# Designing a nanobody against the 5'-nucleotidase YfbR

The target is YfbR, a 5'-nucleotidase. The site is a largely helical surface with some adjoining loops, spread along the chain between residues 83 and 170. All structures here are computer models, so every effect on binding is a prediction rather than a measurement.

Target sequence: MLYPFSALLARMKYITRWSLMHSTRAESLSEHTCDTALLAHFLCLIAKHYTGTPCRPEVVAVAALYHDAPEIITGDMPTPVKYHSPALRDAYKALETESVRSMAALLPAELAAELTPCMDGTALTAEEHRLLKAADRLSALIKCTEEQRSGNHEFDAALTQQRAALQAMHCPEADWFLEHCLPCYTQNLDELTKQ

Starting nanobody: QVQLVESGGGSVQPGGSLRLSCVVSGYTVSDYDNGWFRQVPGKGLEWVSGIKGYTGETYYADSVKGRFTISQDNAKNTVYLQMNSLKPEDTAMYYCAADPEGNIHTGFGDYWGKGTQVTVSS

Predicted structure:
């Protein structure tokens, strides 16, 4: 018996994010997913040690790895298109739900039971959802910061929007990251490794 | 910029009622989904209720079904939580949340207010 789920998931590397933007460096969905999982785990550790928010760092990191898997079916739809109207947003969410169901159908039942909650977010508590969403937005903010640092102004408005969105989340873990970690993203390699 | 400001909290005896308000700005209340969460100090957030801004469809946690009613007023750009038959267990900080991505029915919110305290005691 053959199960195509992992082979289909591997196609995330062919999906380019920010497709309407002039990027100096393309970002694949696979890269975004990896970066988001690293950030989500890091935010959960900040929660564990500094803010006290209850969370399961490994569960959140695994959910982050699968959170964009439905985009293999839906495509990477630009945010302004996806959220053009409430009716379109709700239709897109229904398609996303069906995409999760279709992806799960490519697995034996035991594996589908484990992976479905990672893809649809139902494995996570409300606090864990906020941490994952904050990581996703931090990944986007970092992309915008890196493009701006390389002299590309295409992402200036997106940078402002992502920063404001993070502030509106009232996520103390993200606030900690913004204060203590984000400024380092403007440093070159020699500056980052200097002691 | 998206902002949510809760009000209407206070102290009430068991069996009493309160109405919480959440005035939103930076978006039209009918364009996003909106909801209420609560937190007892030292415990995690608990999803309480949600409303789909476009359709008006409402959702409730089992612990509050039949006692709480979520609604919205598009003209005032405001979300409400009517809380009836209050119990000491309902004592918590109540947060309004907004969800532009349509996940409110799964207990998910992107933007948050700073909260309003509800205390139910004899």
């Amino acid at each position: 018996m053959l199960y195509p789920f992992s082979a289909l998931l591997a196609r995330m590397k062919y999906i380019t994010r920010w497709s309407l933007m002039h990027s100096t460096r393309a970002e694949s969905l696979s890269e975004h997913t990896c970066d988001t999982a690293l950030l989500a785990h890091f935010l959960c550790l900040i929660a564990k040690h500094y803010t006290g928010t209850p969370c399961r760092p490994e569960v959140v990191a695994v959910a982050a790895l699968y959170h964009d898997a439905p985009e293999i079916i839906t495509g990477d739809m630009p945010t302004p298109v996806k959220y053009h109207s409430p009716a379109l947003r709700d239709a897109y969410k229904a398609l996303e739900t069906e995409s999760v169901r279709s992806m799960a159908a490519l697995l034996p039942a035991e594996l589908a039971a484990e992976l479905t909650p990672c893809m649809d977010g139902t494995a996570l508590t409300a606090e864990e959802h906020r941490l994952l969403k904050a990581a996703d937005r931090l990944s986007a903010l970092i992309k915008c910061t890196e493009e701006q640092r390389s002299g590309n102004h295409e992402f200036d408005a997106a940078l402002t929007q992502q920063r404001a969105a993070l502030q509106a989340m009232h996520c103390p873990e993200a606030d900690w990251f913004l204060e203590h970690c984000l400024p380092c993203y403007t440093q070159n390699l020699d500056e980052l490794t200097k002691q | 910029q998206v902002q949510l400001v809760e009000s209407g909290g206070g102290s009430v005896q068991p069996g009493g009622s309160l109405r919480l308000s959440c005035v939103v700005s930076g978006y039209t209340v009918s364009d996003y989904d909106n909801g209420w969460f609560r937190q007892v100090p030292g415990k995690g957030l608990e999803w309480v209720s949600g409303i789909k801004g476009y359709t008006g469809e409402t959702y409730y946690a089992d612990s509050v079904k039949g006692r709480f009613t979520i609604s919205q007023d598009n003209a005032k750009n405001t979300v409400y939580l009517q809380m009836n038959s209050l119990k000491p267990e309902d004592t918590a900080m109540y947060y309004c949340a907004a969800d532009p991505e349509g996940n409110i029915h799964t207990g998910f919110g992107d933007y948050w207010g700073k909260g309003t305290q509800v205390t139910v005691s004899s």

Residues are numbered sequentially along each chain, not by an antibody scheme. Mutations are always in the binder, and each design is built on the running best and compared with it.

## Design 1

p.Ser30Glu + p.Tyr54His: keep or toss, binding-wise?

Prediction: Keep; binding improves. In CDR1, Glu30 only grazes target Pro86, as serine did. In CDR2, Tyr54 rested against target Pro86 and Ala87, while the smaller histidine keeps only Pro86. These contacts do not explain the gain, and neither mutation can be credited alone. Both carry forward.

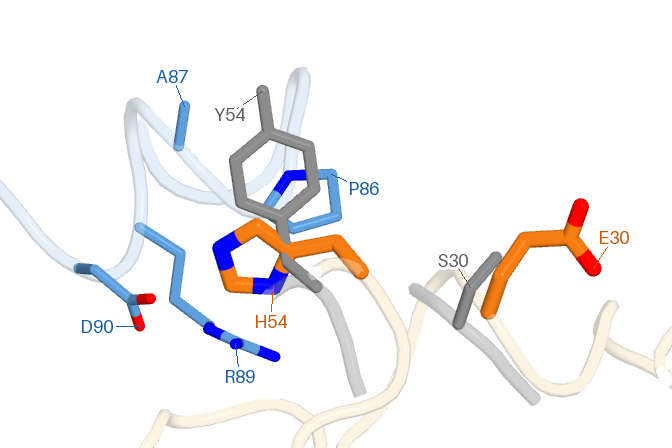
Binder p.Tyr54His + p.Ser30Glu near target Pro86, Ala87, Arg89 and Asp90, with old side chains gray, new ones orange and target residues blue. In every panel, a dashed line is a polar contact in that particular model; only those that persist from model to model count as bonds in the text.

## Design 2

True or false: the p.Pro100Leu + p.Phe108Tyr variant binds less tightly than the running best.

Prediction: False; binding is roughly equal. In CDR3, Leu100 skims target Tyr83 and Arg89 just as proline did, and either ring at 108 lies against target His129. Elsewhere, binder Gln39 gains a hydrogen bond to target Glu127, while binder Asp110 stops packing against target Lys133. These shifts may offset each other. Design 1 remains the running best.

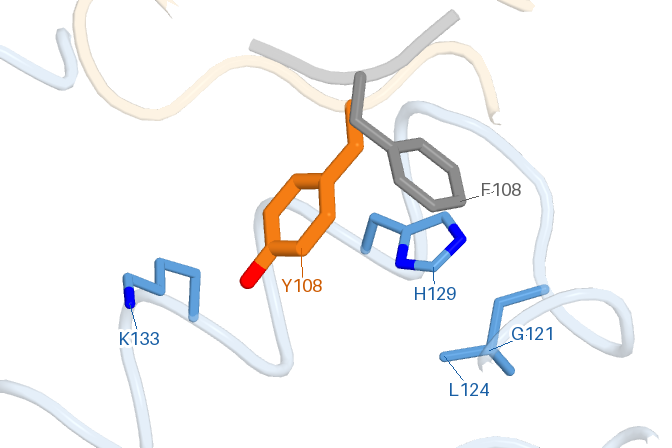
Binder p.Phe108Tyr beside target Gly121, Leu124, His129 and Lys133.

## Design 3

What does p.Tyr111Phe do to the strength of the complex?

Prediction: It strengthens it. Removing this CDR3 hydroxyl costs a hydrogen bond to target Arg137, but the ring still sits against Arg137, Ala165 and Ala168. Binder framework residue Leu45 also gains contact with target Ala126. The alanine-lined patch probably suits a nonpolar ring, which has no hydroxyl to strip of water. Phe111 carries forward.

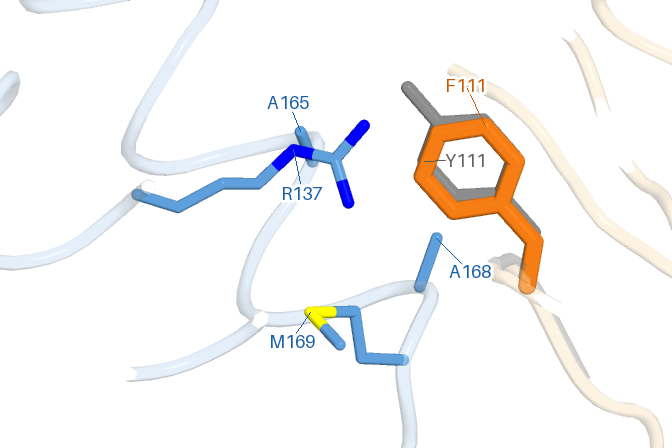
Binder p.Tyr111Phe beside target Arg137, Ala165, Ala168 and Met169.

## Design 4

How is p.Glu101Asp + p.Asn103Arg + p.Phe108Trp expected to bind relative to the running best?

Prediction: Binding is likely improved. In CDR3, Asp101 keeps glutamate's salt bridge to target Lys133, trades packing on target Tyr83 for a hydrogen bond, and settles against target Lys93. Arg103 gives up asparagine's hydrogen bond and packing with Lys93, whose positive charge it now sits near, but forms a salt bridge with target Glu96.

Trp108 covers target Gly121 and His129 as phenylalanine did, and binder Asp110 gains a salt bridge to Lys133. Better charge pairing may underlie the gain, though no mutation is isolated. All three carry forward.

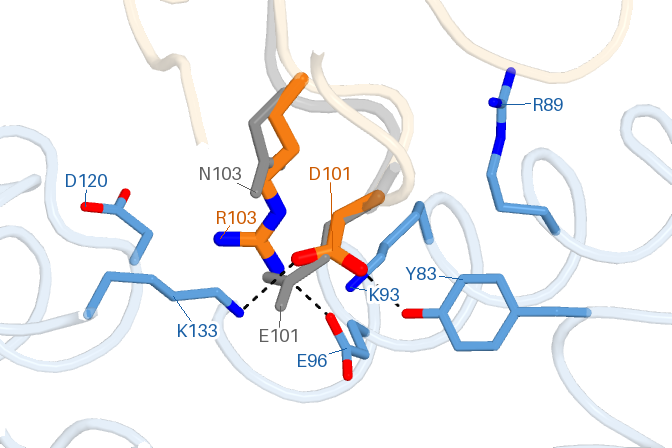
Binder p.Glu101Asp + p.Asn103Arg among target Tyr83, Arg89, Lys93, Glu96 and Lys133.

## Design 5

p.Gly102Thr + p.Asp110Gly + p.Phe111Leu: keep or toss?

Prediction: Toss; binding worsens sharply, and the model finds no reliable docking position. Gly102 had only brushed target Arg89 and Asp90. Glycine at 110 cannot replace the salt bridges to target Lys133 and Arg137, and leucine lacks the flat ring that covered target Arg137, Ala165 and Ala168. Any of these CDR3 changes could contribute. Design 4 stays the running best.

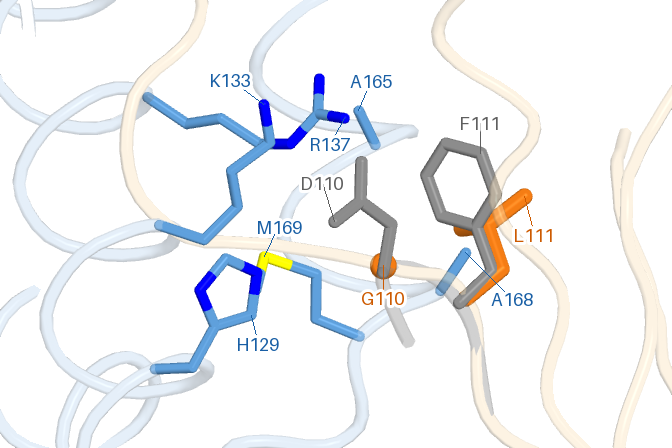
Binder p.Phe111Leu + p.Asp110Gly, laid onto the earlier design's pose, near target Lys133, Arg137, Ala165 and Ala168.

## Design 6

True or false: the p.Glu30Tyr + p.Asp33Ser variant binds less tightly than the running best.

Prediction: False; it binds more tightly. Tyr30 packs against target Pro86, which glutamate hardly reached, and aromatic rings generally pair well with proline. Ser33, also in CDR1, makes no lasting contact, so both a salt bridge to target Arg89 and a likely repulsion from target Asp90 disappear.

Nearby, binder Asp31 meets Pro86, the backbones of binder Pro100 and Asp101 hydrogen-bond to Arg89, and binder Lys52 no longer crowds Arg89's positive charge. The gain belongs to the pair, and both carry forward.

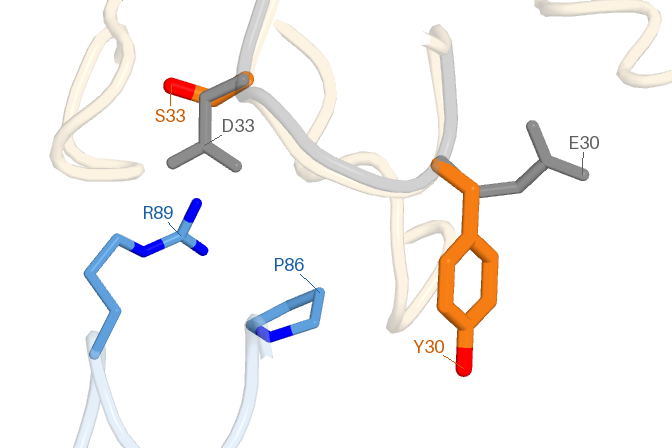
Binder p.Glu30Tyr + p.Asp33Ser near target Pro86 and Arg89.

## Design 7

What does p.His54Asp + p.Phe111Tyr do to the strength of the complex?

Prediction: It weakens it greatly, leaving no dependable pose. Binder His54 had been touching target Pro86 and Asp90 and hydrogen-bonding to Asp90, so aspartate there would probably set acid against acid. Tyr111 restores the hydroxyl whose removal was favored in Design 3. Both may hurt, and Design 6 remains the running best.

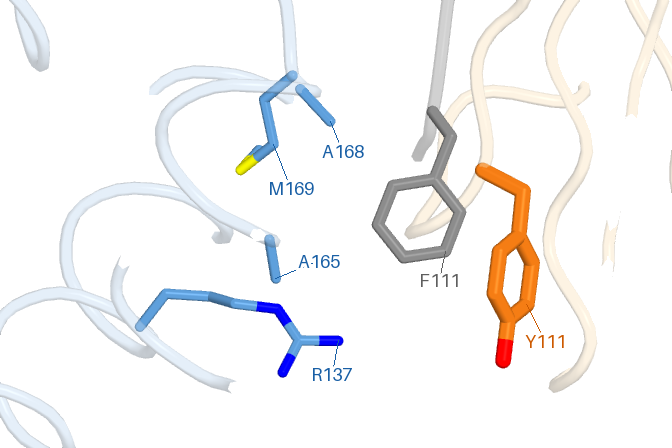
Binder p.Phe111Tyr near target Arg137, Ala165, Ala168 and Met169.

## Design 8

How is p.Tyr32Gly expected to bind relative to the running best?

Prediction: Binding is likely much impaired, with no trustworthy pose. Binder Tyr32 makes only glancing contact with target Arg89, too little to explain the drop. Its ring may instead support the shape of CDR1, which flexible glycine would loosen. Tyr32 stays.

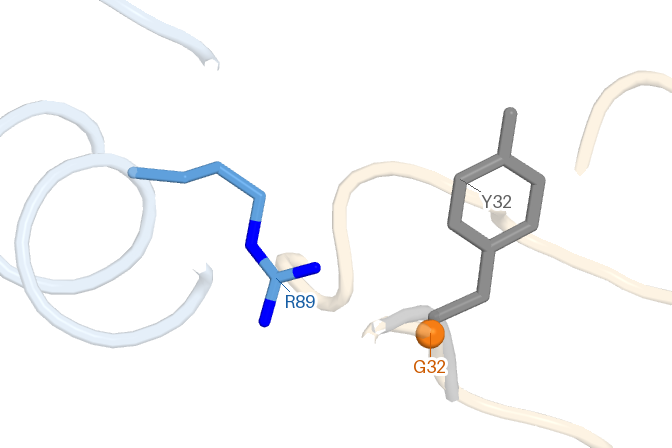
Binder p.Tyr32Gly, laid onto the earlier design's pose, near target Arg89.

## Design 9

p.Gly102Asn + p.Phe111Trp: keep or toss?

Prediction: Toss; binding worsens markedly. Asn102 adds a hydrogen bond to target Asp90, and binder Tyr32 now leans on target Arg89. However, Trp111 retains only target Ala168, whereas phenylalanine also covered Arg137, Ala165 and Met169. Binder Val2 leaves Ala168, and binder Asp101 loses its backbone bond to Arg89. Tryptophan may be too bulky, though losing glycine's flexibility could also matter.

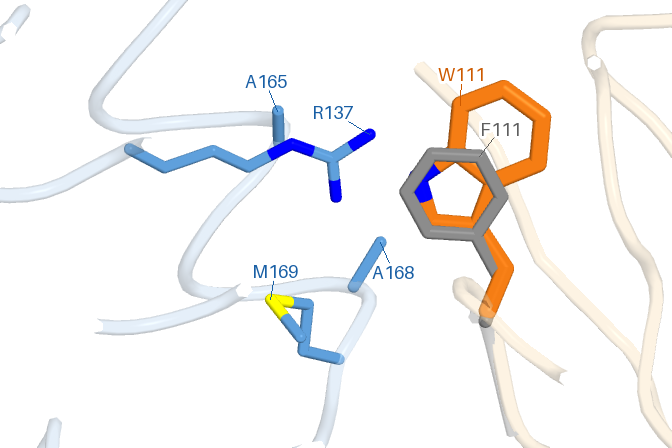
Binder p.Phe111Trp beside target Arg137, Ala165, Ala168 and Met169.

## Design 10

True or false: the p.His54Asn + p.Arg103Asp + p.Trp108Tyr variant binds less tightly than the running best.

Prediction: True; it binds far less tightly and has no convincing pose. The mutations remove histidine's contacts with target Pro86 and Asp90, arginine's packing against target Lys93, and a tryptophan that covered target Gly121, Thr122 and His129 while hydrogen-bonding to the Leu124 backbone. Asp103 might complement Lys93 but could repel target Glu96. Tyr108 appeared tolerated in Design 2, so the cause is unresolved. None is kept.

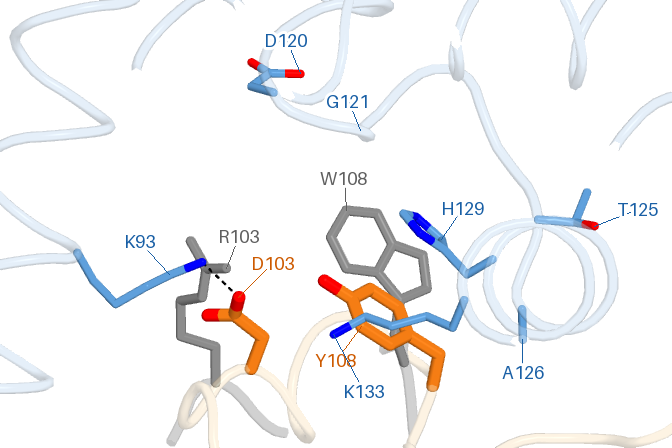
Binder p.Trp108Tyr + p.Arg103Asp near target Lys93, Gly121, His129 and Lys133.

## Design 11

What does p.Gly107Gln + p.Asp110Ser + p.Phe111Leu do to the strength of the complex?

Prediction: It weakens it severely, and no reliable pose emerges. Gly107 in CDR3 scarcely met target Ala126. As in Design 5, position 110 loses the charge that paired with target Lys133 and Arg137, and position 111 loses its ring. Those shared losses are plausible causes, though Gln107 may contribute. Design 6 still leads.

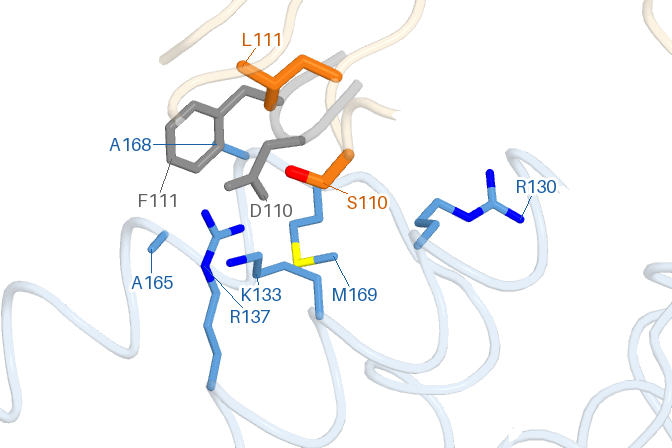
Binder p.Phe111Leu + p.Asp110Ser near target Lys133, Arg137, Ala165, Ala168 and Met169.

## Design 12

How is p.Asp110Glu + p.Phe111Met expected to bind relative to the running best?

Prediction: Binding is likely far poorer. Glu110 preserves the salt bridges to target Lys133 and Arg137 and adds packing with Lys133 and Met169. Met111, however, keeps only target Ala168 from phenylalanine's patch. Binder Arg103 pairs with target Glu96 and eases away from Lys93, while binder Asp101 loses its backbone bond to target Arg89. The missing ring is a likely cause, but the longer acid cannot be ruled out. Neither is kept.

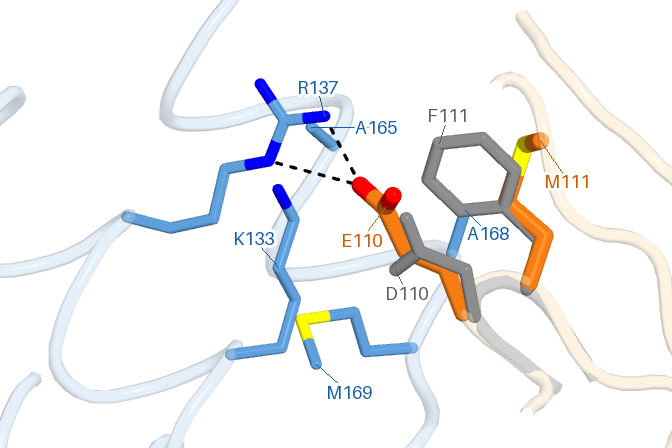
Binder p.Asp110Glu + p.Phe111Met beside target Lys133, Arg137, Ala168 and Met169.

## Design 13

p.Asp110Trp: keep or toss?

Prediction: Toss; binding worsens steeply, and the model cannot place the nanobody with confidence. Here binder position 110 changes alone. A bulky, neutral ring replaces the acid that bridged target Lys133 and Arg137, suggesting that this basic pair needs a compact negative partner.

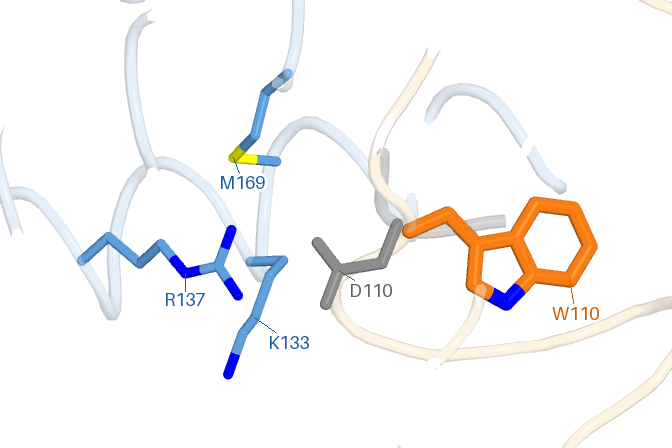
Binder p.Asp110Trp near target Lys133, Arg137 and Met169.

## Design 14

True or false: the p.Thr106Asn variant binds less tightly than the running best.

Prediction: False; it binds more tightly. Neither side chain at this CDR3 position holds a steady contact with the target, so contacts offer no explanation. Asparagine adopts turn conformations more readily than branched threonine and may help the loop settle. This becomes the running best.

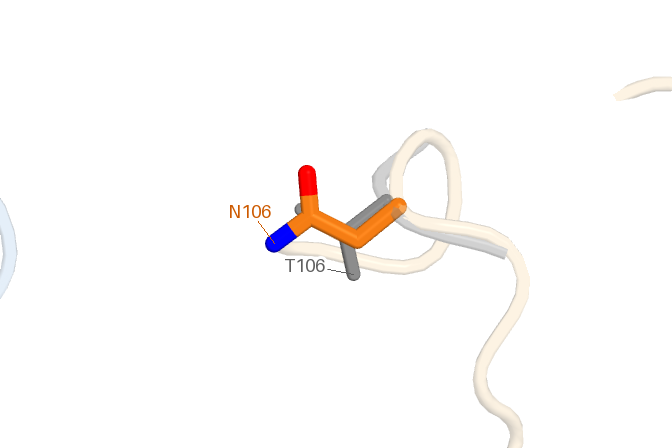
Binder p.Thr106Asn, with no target residue close enough to be drawn.

## Design 15

What does p.Tyr32Trp do to the strength of the complex?

Prediction: It weakens it. Like tyrosine, Trp32 only skims target Arg89, so the contacts leave the loss unexplained. The milder drop than with glycine suggests that a ring helps support CDR1 and that tyrosine fits the space better. Tyr32 stays.

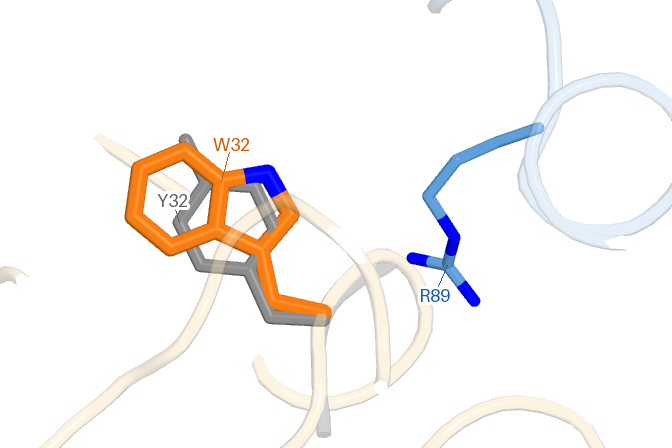
Binder p.Tyr32Trp near target Arg89.

## Design 16

How is p.Asp101Phe expected to bind relative to the running best?

Prediction: Binding is likely greatly impaired. By now, binder Asp101 hydrogen-bonds to target Tyr83 and forms a salt bridge with target Lys93. Phenylalanine loses both, instead pressing against target Lys82, Tyr83, Arg89 and Lys93. Binder Asp31 gains a salt bridge to Arg89 and binder Pro100 meets Tyr83, while binder Phe111 slips off target Met169. Extra packing apparently cannot replace an acid in such positive surroundings. Asp101 stays.

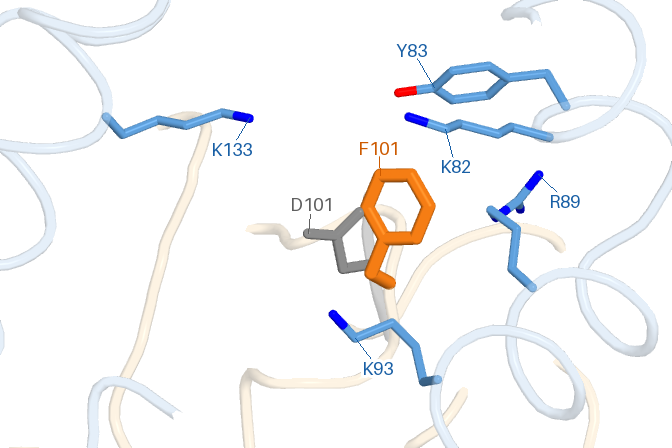
Binder p.Asp101Phe among target Lys82, Tyr83, Arg89, Lys93 and Lys133.

## Which design is best overall?

Design 14 is predicted to bind far better than the starting nanobody, and its interface is modeled with confidence. It carries p.Ser30Tyr + p.Asp33Ser + p.Tyr54His + p.Glu101Asp + p.Asn103Arg + p.Thr106Asn + p.Phe108Trp + p.Tyr111Phe.

Final nanobody: QVQLVESGGGSVQPGGSLRLSCVVSGYTVYDYSNGWFRQVPGKGLEWVSGIKGHTGETYYADSVKGRFTISQDNAKNTVYLQMNSLKPEDTAMYYCAADPDGRIHNGWGDFWGKGTQVTVSS

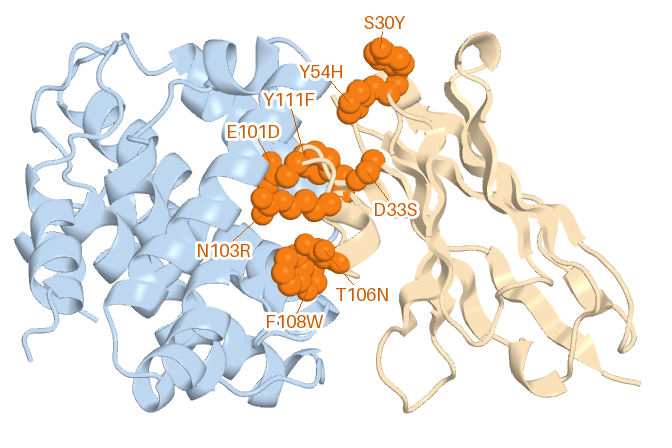
The whole final complex, with the target pale blue, the binder pale orange and side chains that differ from the start as orange spheres.

## What does this target want from a binder?

The predictions most clearly favor three CDR3 residues: Asp101 facing target Tyr83 and Lys93, Asp110 between target Lys133 and Arg137, and Phe111 across target Arg137, Ala165, Ala168 and Met169.

Other favored residues arrived in combinations, so their individual value is less certain. These are binder Tyr30 and His54 around target Pro86 and Asp90, a neutral Ser33, Arg103 along target Lys93, and Trp108 over target Gly121 and His129. Binder Lys52 pairs with Asp90 and framework residues Val2, Leu45 and Trp112 add contact, though none was varied. Binder Tyr32 and Asn106 are favored despite little or no contact, perhaps for loop shape.

The predictions argue against swapping the acids at 101 or 110 for aromatic rings, replacing Tyr32 with glycine or tryptophan, or moving away from phenylalanine at 111. More tentatively, they discourage replacing Gly102 or placing an acid at 54, next to target Asp90.